# Designing a minibinder for methylated-DNA–protein-cysteine methyltransferase

The target is methylated-DNA–protein-cysteine methyltransferase, a repair protein that transfers alkyl groups from damaged DNA to one of its own cysteines. The site combines a strand and loop near its N-terminus with a helical surface near its C-terminus that bears aromatic and charged side chains.

Target sequence: MKYASIIASPIGNITIFADDDFVYSITFAEIKAEDLIENKLTRNAAAQLNAYFDGKLKDFDLPIKQKGTEFQQDVWQNLLTIPYGDTTSYAKFSAHKPLAIRAIAAANGKNDIAIVIPCHRVIGSNGKLVGYAGGLWRKQWLLQHESETEQKGQTTLKF

Starting binder sequence: MSRFRLKEPGAARWYIRKIRKLLRELAEAGSPEDAEAIIRQIRRAIRQFLEPLERELREYRERLRRQ

Computed backbone of the complex, before any changes:
């Protein structure tokens, strides 16, 4: 059974898809869902994403699962280790398989669970954003949002 | 013939909702320090609301220059 929720966000509408057990897609793509049916899971994911955009949530707690090859699954699992507010380079992210850097970058781009699997946190060694399935302006917004939230937490103790 | 088009109306709606929430919080602020912090948040939200519109305007101007 497919369920969906749509939220408005500072980077456009976001559609969350789930079955009974897992969120399997979080996408910026325009989705025509004439009869949108929510479940407990899509509502929870929507609430967590709203909290993330409000700067009140840094770590998601959601059951996620997306289809992919074993190689893709490994890449997406590794993305989850990049902390909120941090970035890494494609070179560093691929250091365990340096000959596969292009394949790893392609797997990043195939991620269907935006934000929760943080493919936006991998950037070029020179600081360039390189690519993002939702467009570079969304990637820039997410990185700036996470960076500013970290700084705000550090500076709110000064008077 | 080519007209300005808002590419992300969902983002615009989100910022309008955020500003409305901040105004409600400002109306209930209990100190000048709290009010000042909320006004700073409103200023930032307005800037973030305007940035994509200004980008879309630059893109619109570029399309017209190429015709």
């Amino acid at each position: 059974m497919k369920y969906a929720s749509i939220i408005a966000s500072p980077i456009g509408n976001i559609t969350i898809f789930a079955d009974d057990d897992f969120v399997y897609s979080i996408t910026f793509a325009e989705i025509k869902a004439e009869d949108l049916i929510e479940n407990k899971l899509t509502r929870n994911a929507a609430a967590q994403l709203n909290a993330y955009f409000d700067g009140k949530l840094k770590d998601f707690d959601l059951p996620i699962k997306q289809k992919g090859t074993e190689f893709q699954q490994d890449v997406w699992q590794n993305l989850l280790t990049i902390p909120y507010g941090d970035t890494t380079s494609y070179a560093k992210f691929s250091a365990h398989k340096p000959l596969a850097i292009r394949a790893i970058a392609a797997a990043n781009g195939k991620n269907d669970i935006a934000i929760v699997i943080p493919c936006h946190r991998v950037i070029g060694s020179n600081g360039k954003l390189v690519g993002y399935a939702g467009g570079l302006w969304r990637k820039q917004w997410l990185l700036q949002h996470e960076s500013e939230t970290e700084q705000k937490g550090q500076t709110t103790l000064k008077f | 013939m080519s007209r300005f088009r808002l590419k992300e109306p969902g983002a615009a709606r989100w910022y309008i909702r955020k500003i409305r929430k901040l105004l409600r919080e400002l109306a209930e602020a209990g100190s000048p320090e709290d009010a000042e912090a909320i006004i700073r948040q409103i200023r930032r939200a307005i800037r973030q609301f305007l940035e994509p519109l200004e980008r879309e305007l630059r893109e619109y101007r570029e399309r017209l220059r190429r015709q």

The binder has 67 residues and two helices. Its first helix lies against target residues Ala8 to Asn13, and its second faces the target's helical surface around Trp141. All structures and binding effects described here are computed predictions, not measurements.

## Trial 1: Lys7Gln, Glu8Gln, Ala27Glu and Ala37Glu

Binder Glu8, in the loop before the first helix, rests against target Trp137 and forms a salt bridge with target Arg138. The other three replaced residues make no lasting contact.

The variant ranks about level with the start, which remains the running best. Gln8 loses the salt bridge but still meets the tryptophan, suggesting that the charge is dispensable here, although the accompanying replacements could mask a cost.

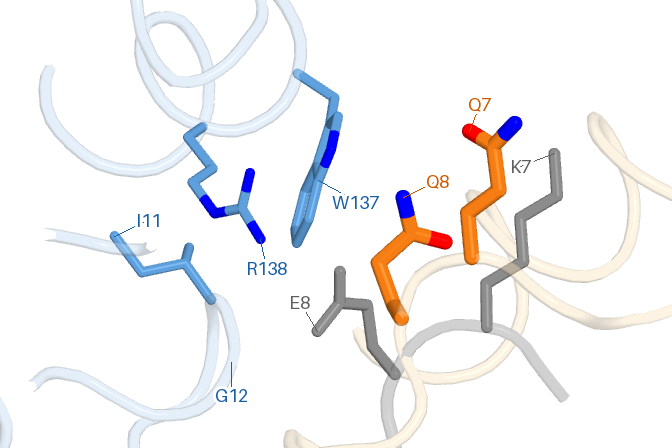
Glu8Gln and Lys7Gln are shown with target Ile11, Gly12, Trp137 and Arg138, with old side chains gray, new ones orange and target residues blue. In every panel, a dashed line is a polar contact in that particular model; the description keeps to bonds found in a majority of the models.

## Trial 2: Tyr15Leu

Tyr15, on the binder's first helix, lies against target Pro10 and hydrogen-bonds to target Trp141. Leucine has neither its ring nor its hydroxyl.

The replacement is predicted to bind more tightly and becomes the running best. Leu15 has no persistent partner, but binder Glu8 now touches target Gly12, binder Lys18 pairs with target Asp54, and binder Arg44 hydrogen-bonds to target His145. Binder Trp14 loses target Phe53. The benefit may come from this resettling of the interface.

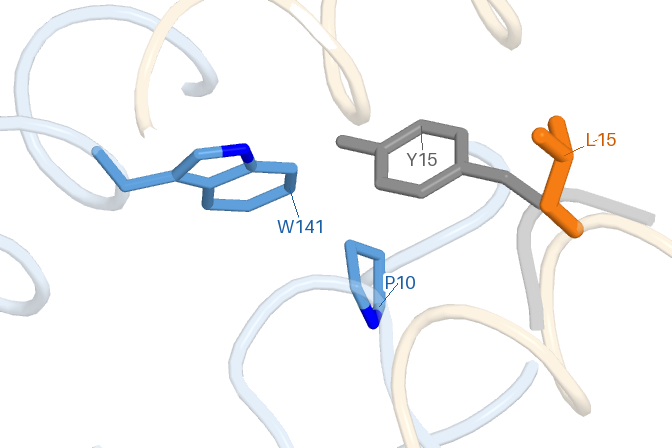
Tyr15Leu is shown beside target Pro10 and Trp141.

## Trial 3: Gly10Leu, Trp14Ala, Arg40Thr and Arg47Leu

On the binder's first helix, Gly10 skims target Ala8, Ser9, Gly12 and Asn13, while Trp14 covers target Ala8, Ser9 and Pro10. On the second, Arg40 grazes target Gln154 and Arg47 forms a salt bridge with target Glu148.

This combination ranks far lower and is dropped. No reliable bound structure emerges. Alanine would remove a broad packing surface, and the leucines could crowd the target loop and erase a charge pair, but these effects cannot be separated.

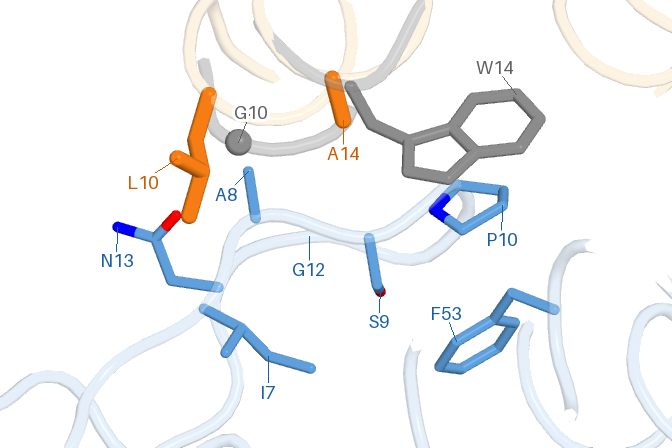
Trp14Ala and Gly10Leu are overlaid on the earlier design's pose, beside target Ile7 to Asn13 and Phe53.

## Trial 4: Gln48Met

Gln48, on the binder's second helix, leans on target Trp141, makes a backbone hydrogen bond with it, and also hydrogen-bonds to target His145.

Methionine is expected to help and joins Leu15 in the running best. Met48 gives up those hydrogen bonds and nestles against target Trp141, Gln144 and His145, while binder Arg44 loses a hydrogen bond to target Thr149. In this pose, broader packing by a flexible, nonpolar side chain appears to outweigh the polar losses.

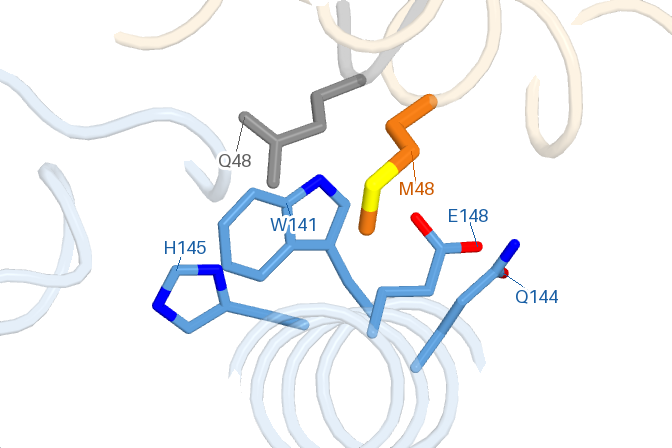
Gln48Met is shown with target Trp141, Gln144, His145 and Glu148.

## Trial 5: Glu8Pro, Arg17His, Arg47Tyr and Arg55Met

Binder Glu8 and Arg47 form salt bridges with target Arg138 and Glu148, respectively. Binder Arg17 brushes target Ala8, and binder Arg55 hydrogen-bonds to target Gln140.

Predicted binding is far weaker, so the running best stands. The variant cannot be placed on the target with any certainty. Removing the charges behind those salt bridges is a plausible cause, as is proline's restriction of the loop backbone, but no single replacement can be blamed.

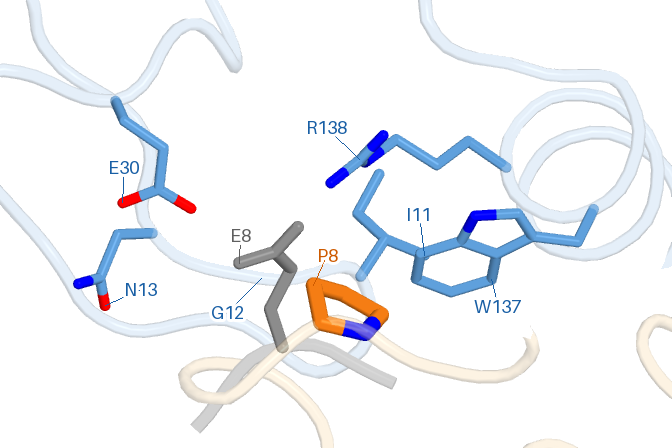
Glu8Pro is shown among target residues including Gly12, Glu30, Trp137 and Arg138.

## Trial 6: Arg55Trp

Arg55, on the binder's second helix, hydrogen-bonds to target Gln140. Tryptophan puts a rigid aromatic ring system in place of its flexible, charged chain.

The design ranks lower and is set aside. Trp55 settles against target Leu136, a nonpolar contact that apparently does not repay the lost hydrogen bond.

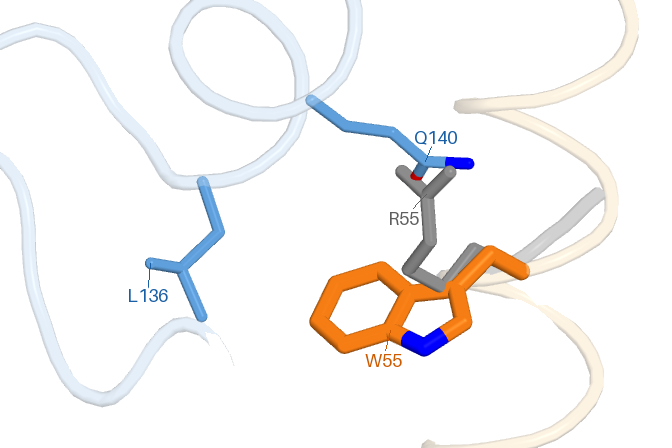
Arg55Trp is shown near target Leu136 and Gln140, with the old binder overlaid on the new pose.

## Trial 7: Gly10Ser, Leu15Tyr, Pro52Leu and Arg55Trp

Binder Gly10 only skims the target's strand and loop, and binder Leu15 has no stable contact. On the binder's second helix, Pro52 grazes target Trp137 and Arg55 hydrogen-bonds to target Gln140.

Together the replacements rank higher, and all four enter the running best alongside Met48. The binder shifts its pose. Ser10 fits against target Gly12 and Asn13 and hydrogen-bonds to the latter's backbone, Tyr15 regains target Pro10 and Trp141, and Leu52 and Trp55 both press on target Trp137. Binder Ala11 moves from target Pro10 to Ile11, while binder Arg13 and Arg44 lose their hydrogen bonds to target Asn13 and His145.

Tyr15 and Trp55 each fare worse in the earlier single comparisons, so their value may depend on their neighbors. Leucine suits a helix better than proline and could help present Trp55 to a different partner, although this trial isolates none of the four.

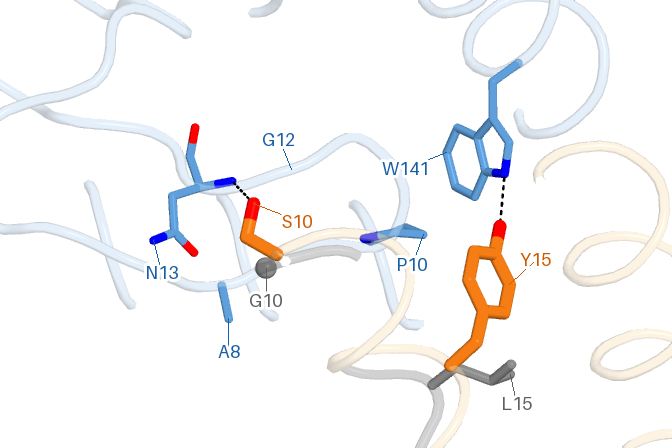
Gly10Ser and Leu15Tyr are shown with target Ala8, Pro10, Gly12, Asn13 and Trp141.

## Trial 8: Glu8Trp, Trp14Val, Arg17Leu and Arg47Tyr

Binder Glu8 engages target Trp137 and Arg138, and binder Trp14 spans target Ala8 to Pro10. Binder Arg17 just reaches target Ala8, while binder Arg47 pairs with target Glu148.

These replacements are expected to hurt severely, and none is kept. The variant has no dependable pose. Valine probably cannot cover the surface that tryptophan does, and the loss of charge pairs may add to the damage.

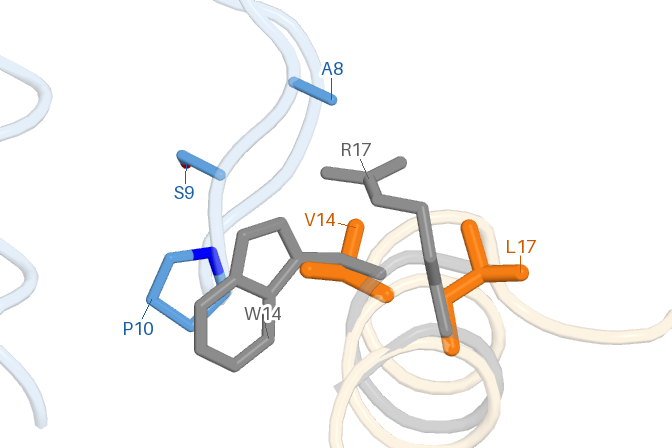
Trp14Val and Arg17Leu are overlaid on the earlier design's pose, next to target Ala8, Ser9 and Pro10.

## Trial 9: Met48Gln

Binder Met48 now lies against target Trp141 and Gln144. The replacement restores the starting glutamine.

This design is predicted to bind more tightly and takes over as the running best. Gln48 rests on target Trp141, and binder Tyr15 gains a hydrogen bond to the backbone of target Pro10. The reversal of trial 4 suggests that the preference follows the pose: methionine no longer reaches target His145, and glutamine may let the first helix sit better.

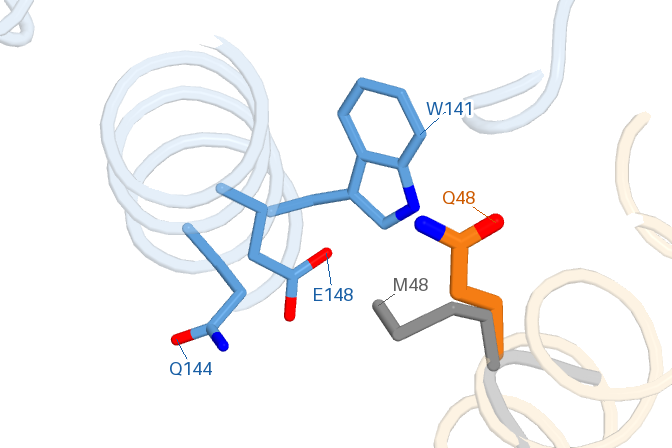
Met48Gln is shown beside target Trp141, Gln144 and Glu148.

## Trial 10: Glu8Ile, Trp14Lys, Glu36Phe and Leu52Phe

Binder Glu8 and Leu52 both touch target Trp137, with Glu8 also bridging to target Arg138. Binder Trp14 covers target Ala8 to Pro10, and binder Glu36 has no regular partner.

The variant falls far below the running best and is discarded. Its position on the target is unresolved. Lysine seems a poor substitute for a flat aromatic face, and every variant lacking Trp14 fares very badly, though each also carries other interface replacements.

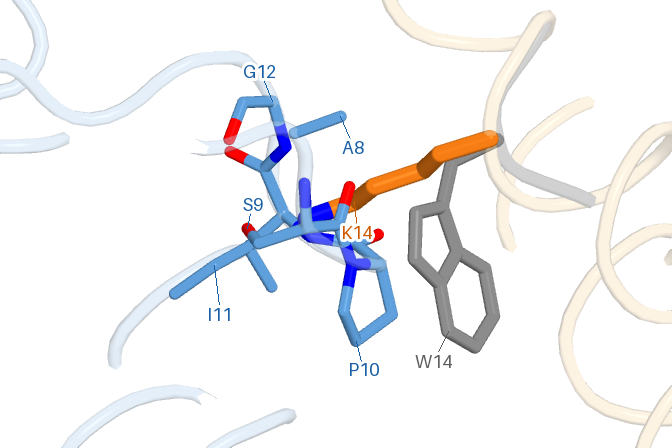
Trp14Lys is overlaid on the earlier design's pose, alongside target Ala8 to Gly12.

## Trial 11: Ser10Glu, Pro32Glu, Glu33Ala and Asp34Glu

Binder Ser10 sits against target Asn13 and hydrogen-bonds to its backbone. The other three residues, on the binder's second helix, make no sustained contact.

Weaker binding is predicted, and the running best is unchanged. Glu10 still touches target Asn13 but lacks the hydrogen bond, and binder Tyr15 loses its bond to the backbone of target Pro10. Position 10 is the likeliest cause, though effects from the other three cannot be excluded.

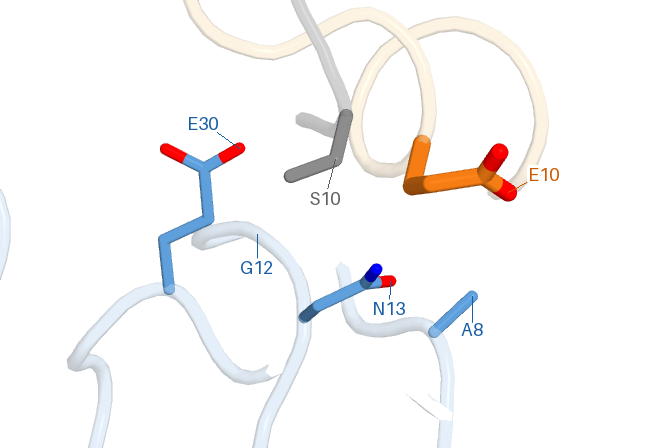
Ser10Glu is shown with target Ala8, Gly12, Asn13 and Glu30.

## Trial 12: Trp55Ile

Binder Trp55 rests against target Trp137. Isoleucine is also nonpolar, but smaller and branched.

The replacement ranks lower, so Trp55 stays. Ile55 still reaches the same partner. Elsewhere, binder Ser10 trades packing for a hydrogen bond with target Asn13, and binder Ala11 picks up target Pro10. The broader aromatic surface probably suits target Trp137 better in this pose.

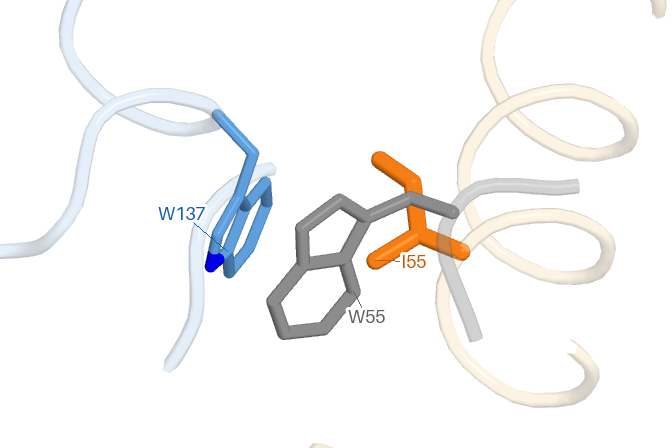
Trp55Ile is shown against target Trp137.

## Trial 13: Arg44Glu

Arg44, on the binder's second helix, now hydrogen-bonds to target His145 and forms a salt bridge with target Glu148. Glutamate reverses its charge.

The reversal is expected to hurt and is not adopted. Glu44 loses those interactions and puts a negative charge near target Glu148, likely turning attraction into repulsion.

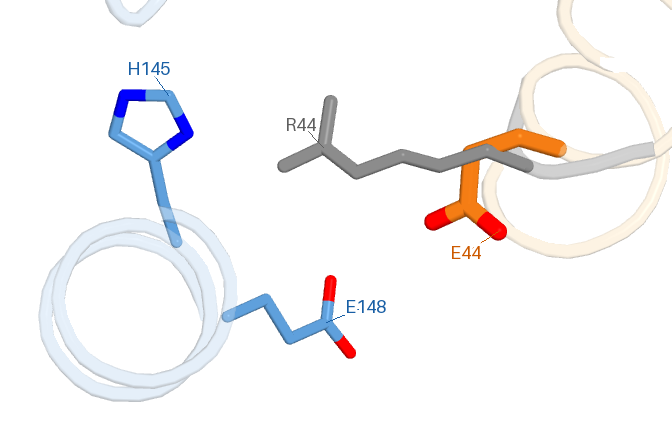
Arg44Glu is shown with target His145 and Glu148.

## Trial 14: Lys18Asn

Lys18, on the binder's first helix, makes only glancing contact with target Asp54 at this stage.

Predicted binding hardly changes, and the running best keeps lysine. The shorter, neutral Asn18 has no lasting contact, which suggests that the lysine contributes little in this pose.

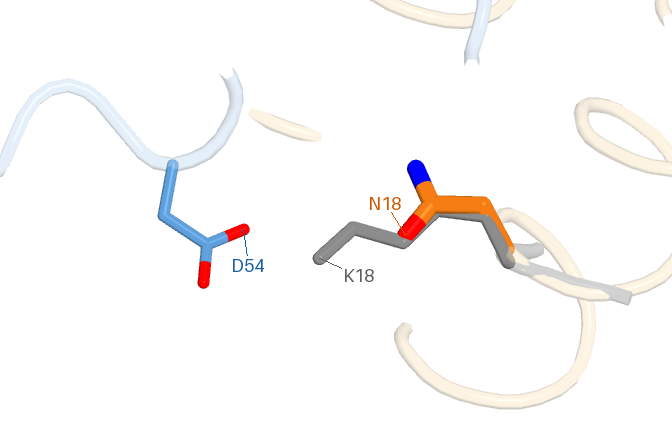
Lys18Asn is shown near target Asp54.

## Trial 15: Arg40Thr

Arg40, on the binder's second helix, has no consistent target partner in the running best.

The threonine variant ranks about the same and is not carried forward. Thr40 finds no partner either, so this position seems to lie outside the working interface.

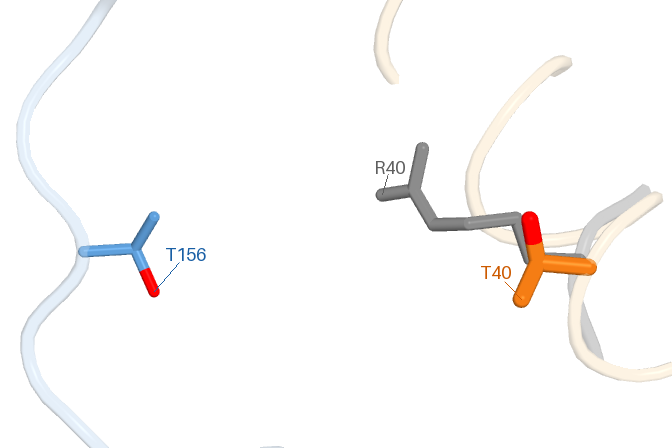
Arg40Thr is shown with target Thr156.

## Trial 16: Glu8Asp

Binder Glu8 lies along target Trp137 while pairing with target Arg138. Aspartate keeps the charge on a chain one methylene shorter.

The variant is predicted to bind more weakly, and glutamate stays. Asp8 preserves the salt bridge but loses the tryptophan contact. Taken with the tolerated glutamine in trial 1, this suggests that reach and packing matter more here than charge.

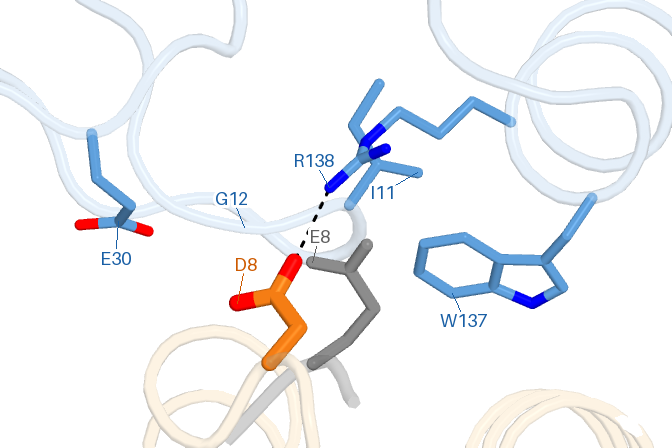
Glu8Asp is shown with target Ile11, Gly12, Glu30, Trp137 and Arg138.

## Trial 17: Ser10Glu, Tyr15His, Lys18Arg and Leu50Ala

Binder Ser10 hydrogen-bonds to the backbone of target Asn13. Binder Tyr15 rests on target Pro10 and hydrogen-bonds to its backbone and to target Trp141. Binder Lys18 brushes target Asp54, and binder Leu50 has no stable contact.

The set ranks far lower and is rejected. Glu10 touches target Asn13 without the backbone bond, and His15 holds on to target Pro10 but loses Trp141. Arg18 remains marginal and Ala50 stays unengaged. The lost hydrogen bonds plausibly contribute, though the drop cannot be divided among the replacements.

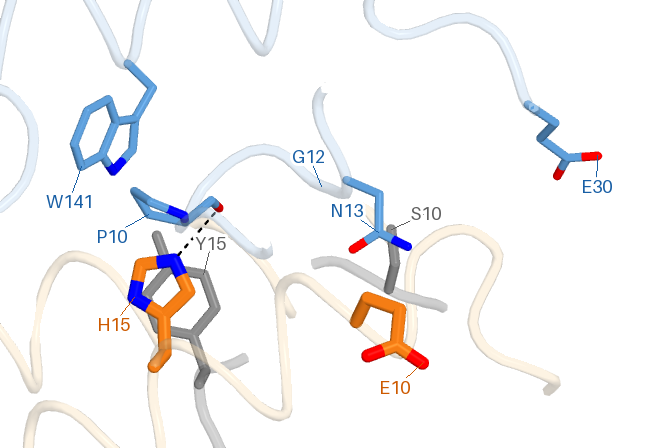
Ser10Glu and Tyr15His are shown with target Pro10, Gly12, Asn13, Glu30 and Trp141.

## The overall best: Gly10Ser, Pro52Leu and Arg55Trp

The design from trial 9 is the overall best. It ranks far higher than the start, and its interface is predicted with confidence. With positions 15 and 48 back at their starting residues, it differs only by Gly10Ser, Pro52Leu and Arg55Trp.

Final binder sequence: MSRFRLKEPSAARWYIRKIRKLLRELAEAGSPEDAEAIIRQIRRAIRQFLELLEWELREYRERLRRQ

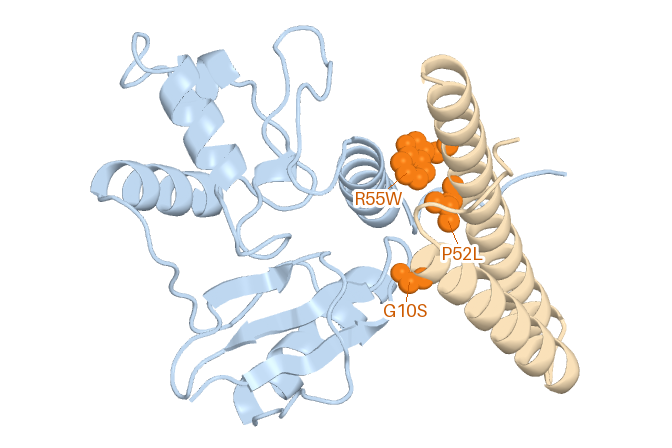
The final complex is shown with the target pale blue, the binder pale orange and the side chains that differ from the start as orange spheres.

## What this target wants from a binder

Along the target's strand and loop, the predictions favor a small hydrogen-bonding serine at binder position 10, a compact Ala11 against target Ile11, and a broad Trp14 over target Ala8 to Pro10. Binder Tyr15 links that loop to target Trp141, which also supports binder Gln48. The preferences at 15 and 48 appear to depend on the pose.

Around target Trp137, they favor the long side chain of binder Glu8 and the nonpolar pair Leu52 and Trp55. Near target Glu148, they favor positive charge from binder Arg44 and probably Arg47, although Arg47 is never replaced alone. Binder positions 18 and 40 tolerate the neutral polar residues tried.

The predictions argue against shortening binder Glu8, placing an acid at 44 or probably 10, shrinking Trp55 in the final pose, and introducing Trp55 without its companion replacements. They most consistently disfavor removing several established contacts at once, including any tested combination that gives up Trp14.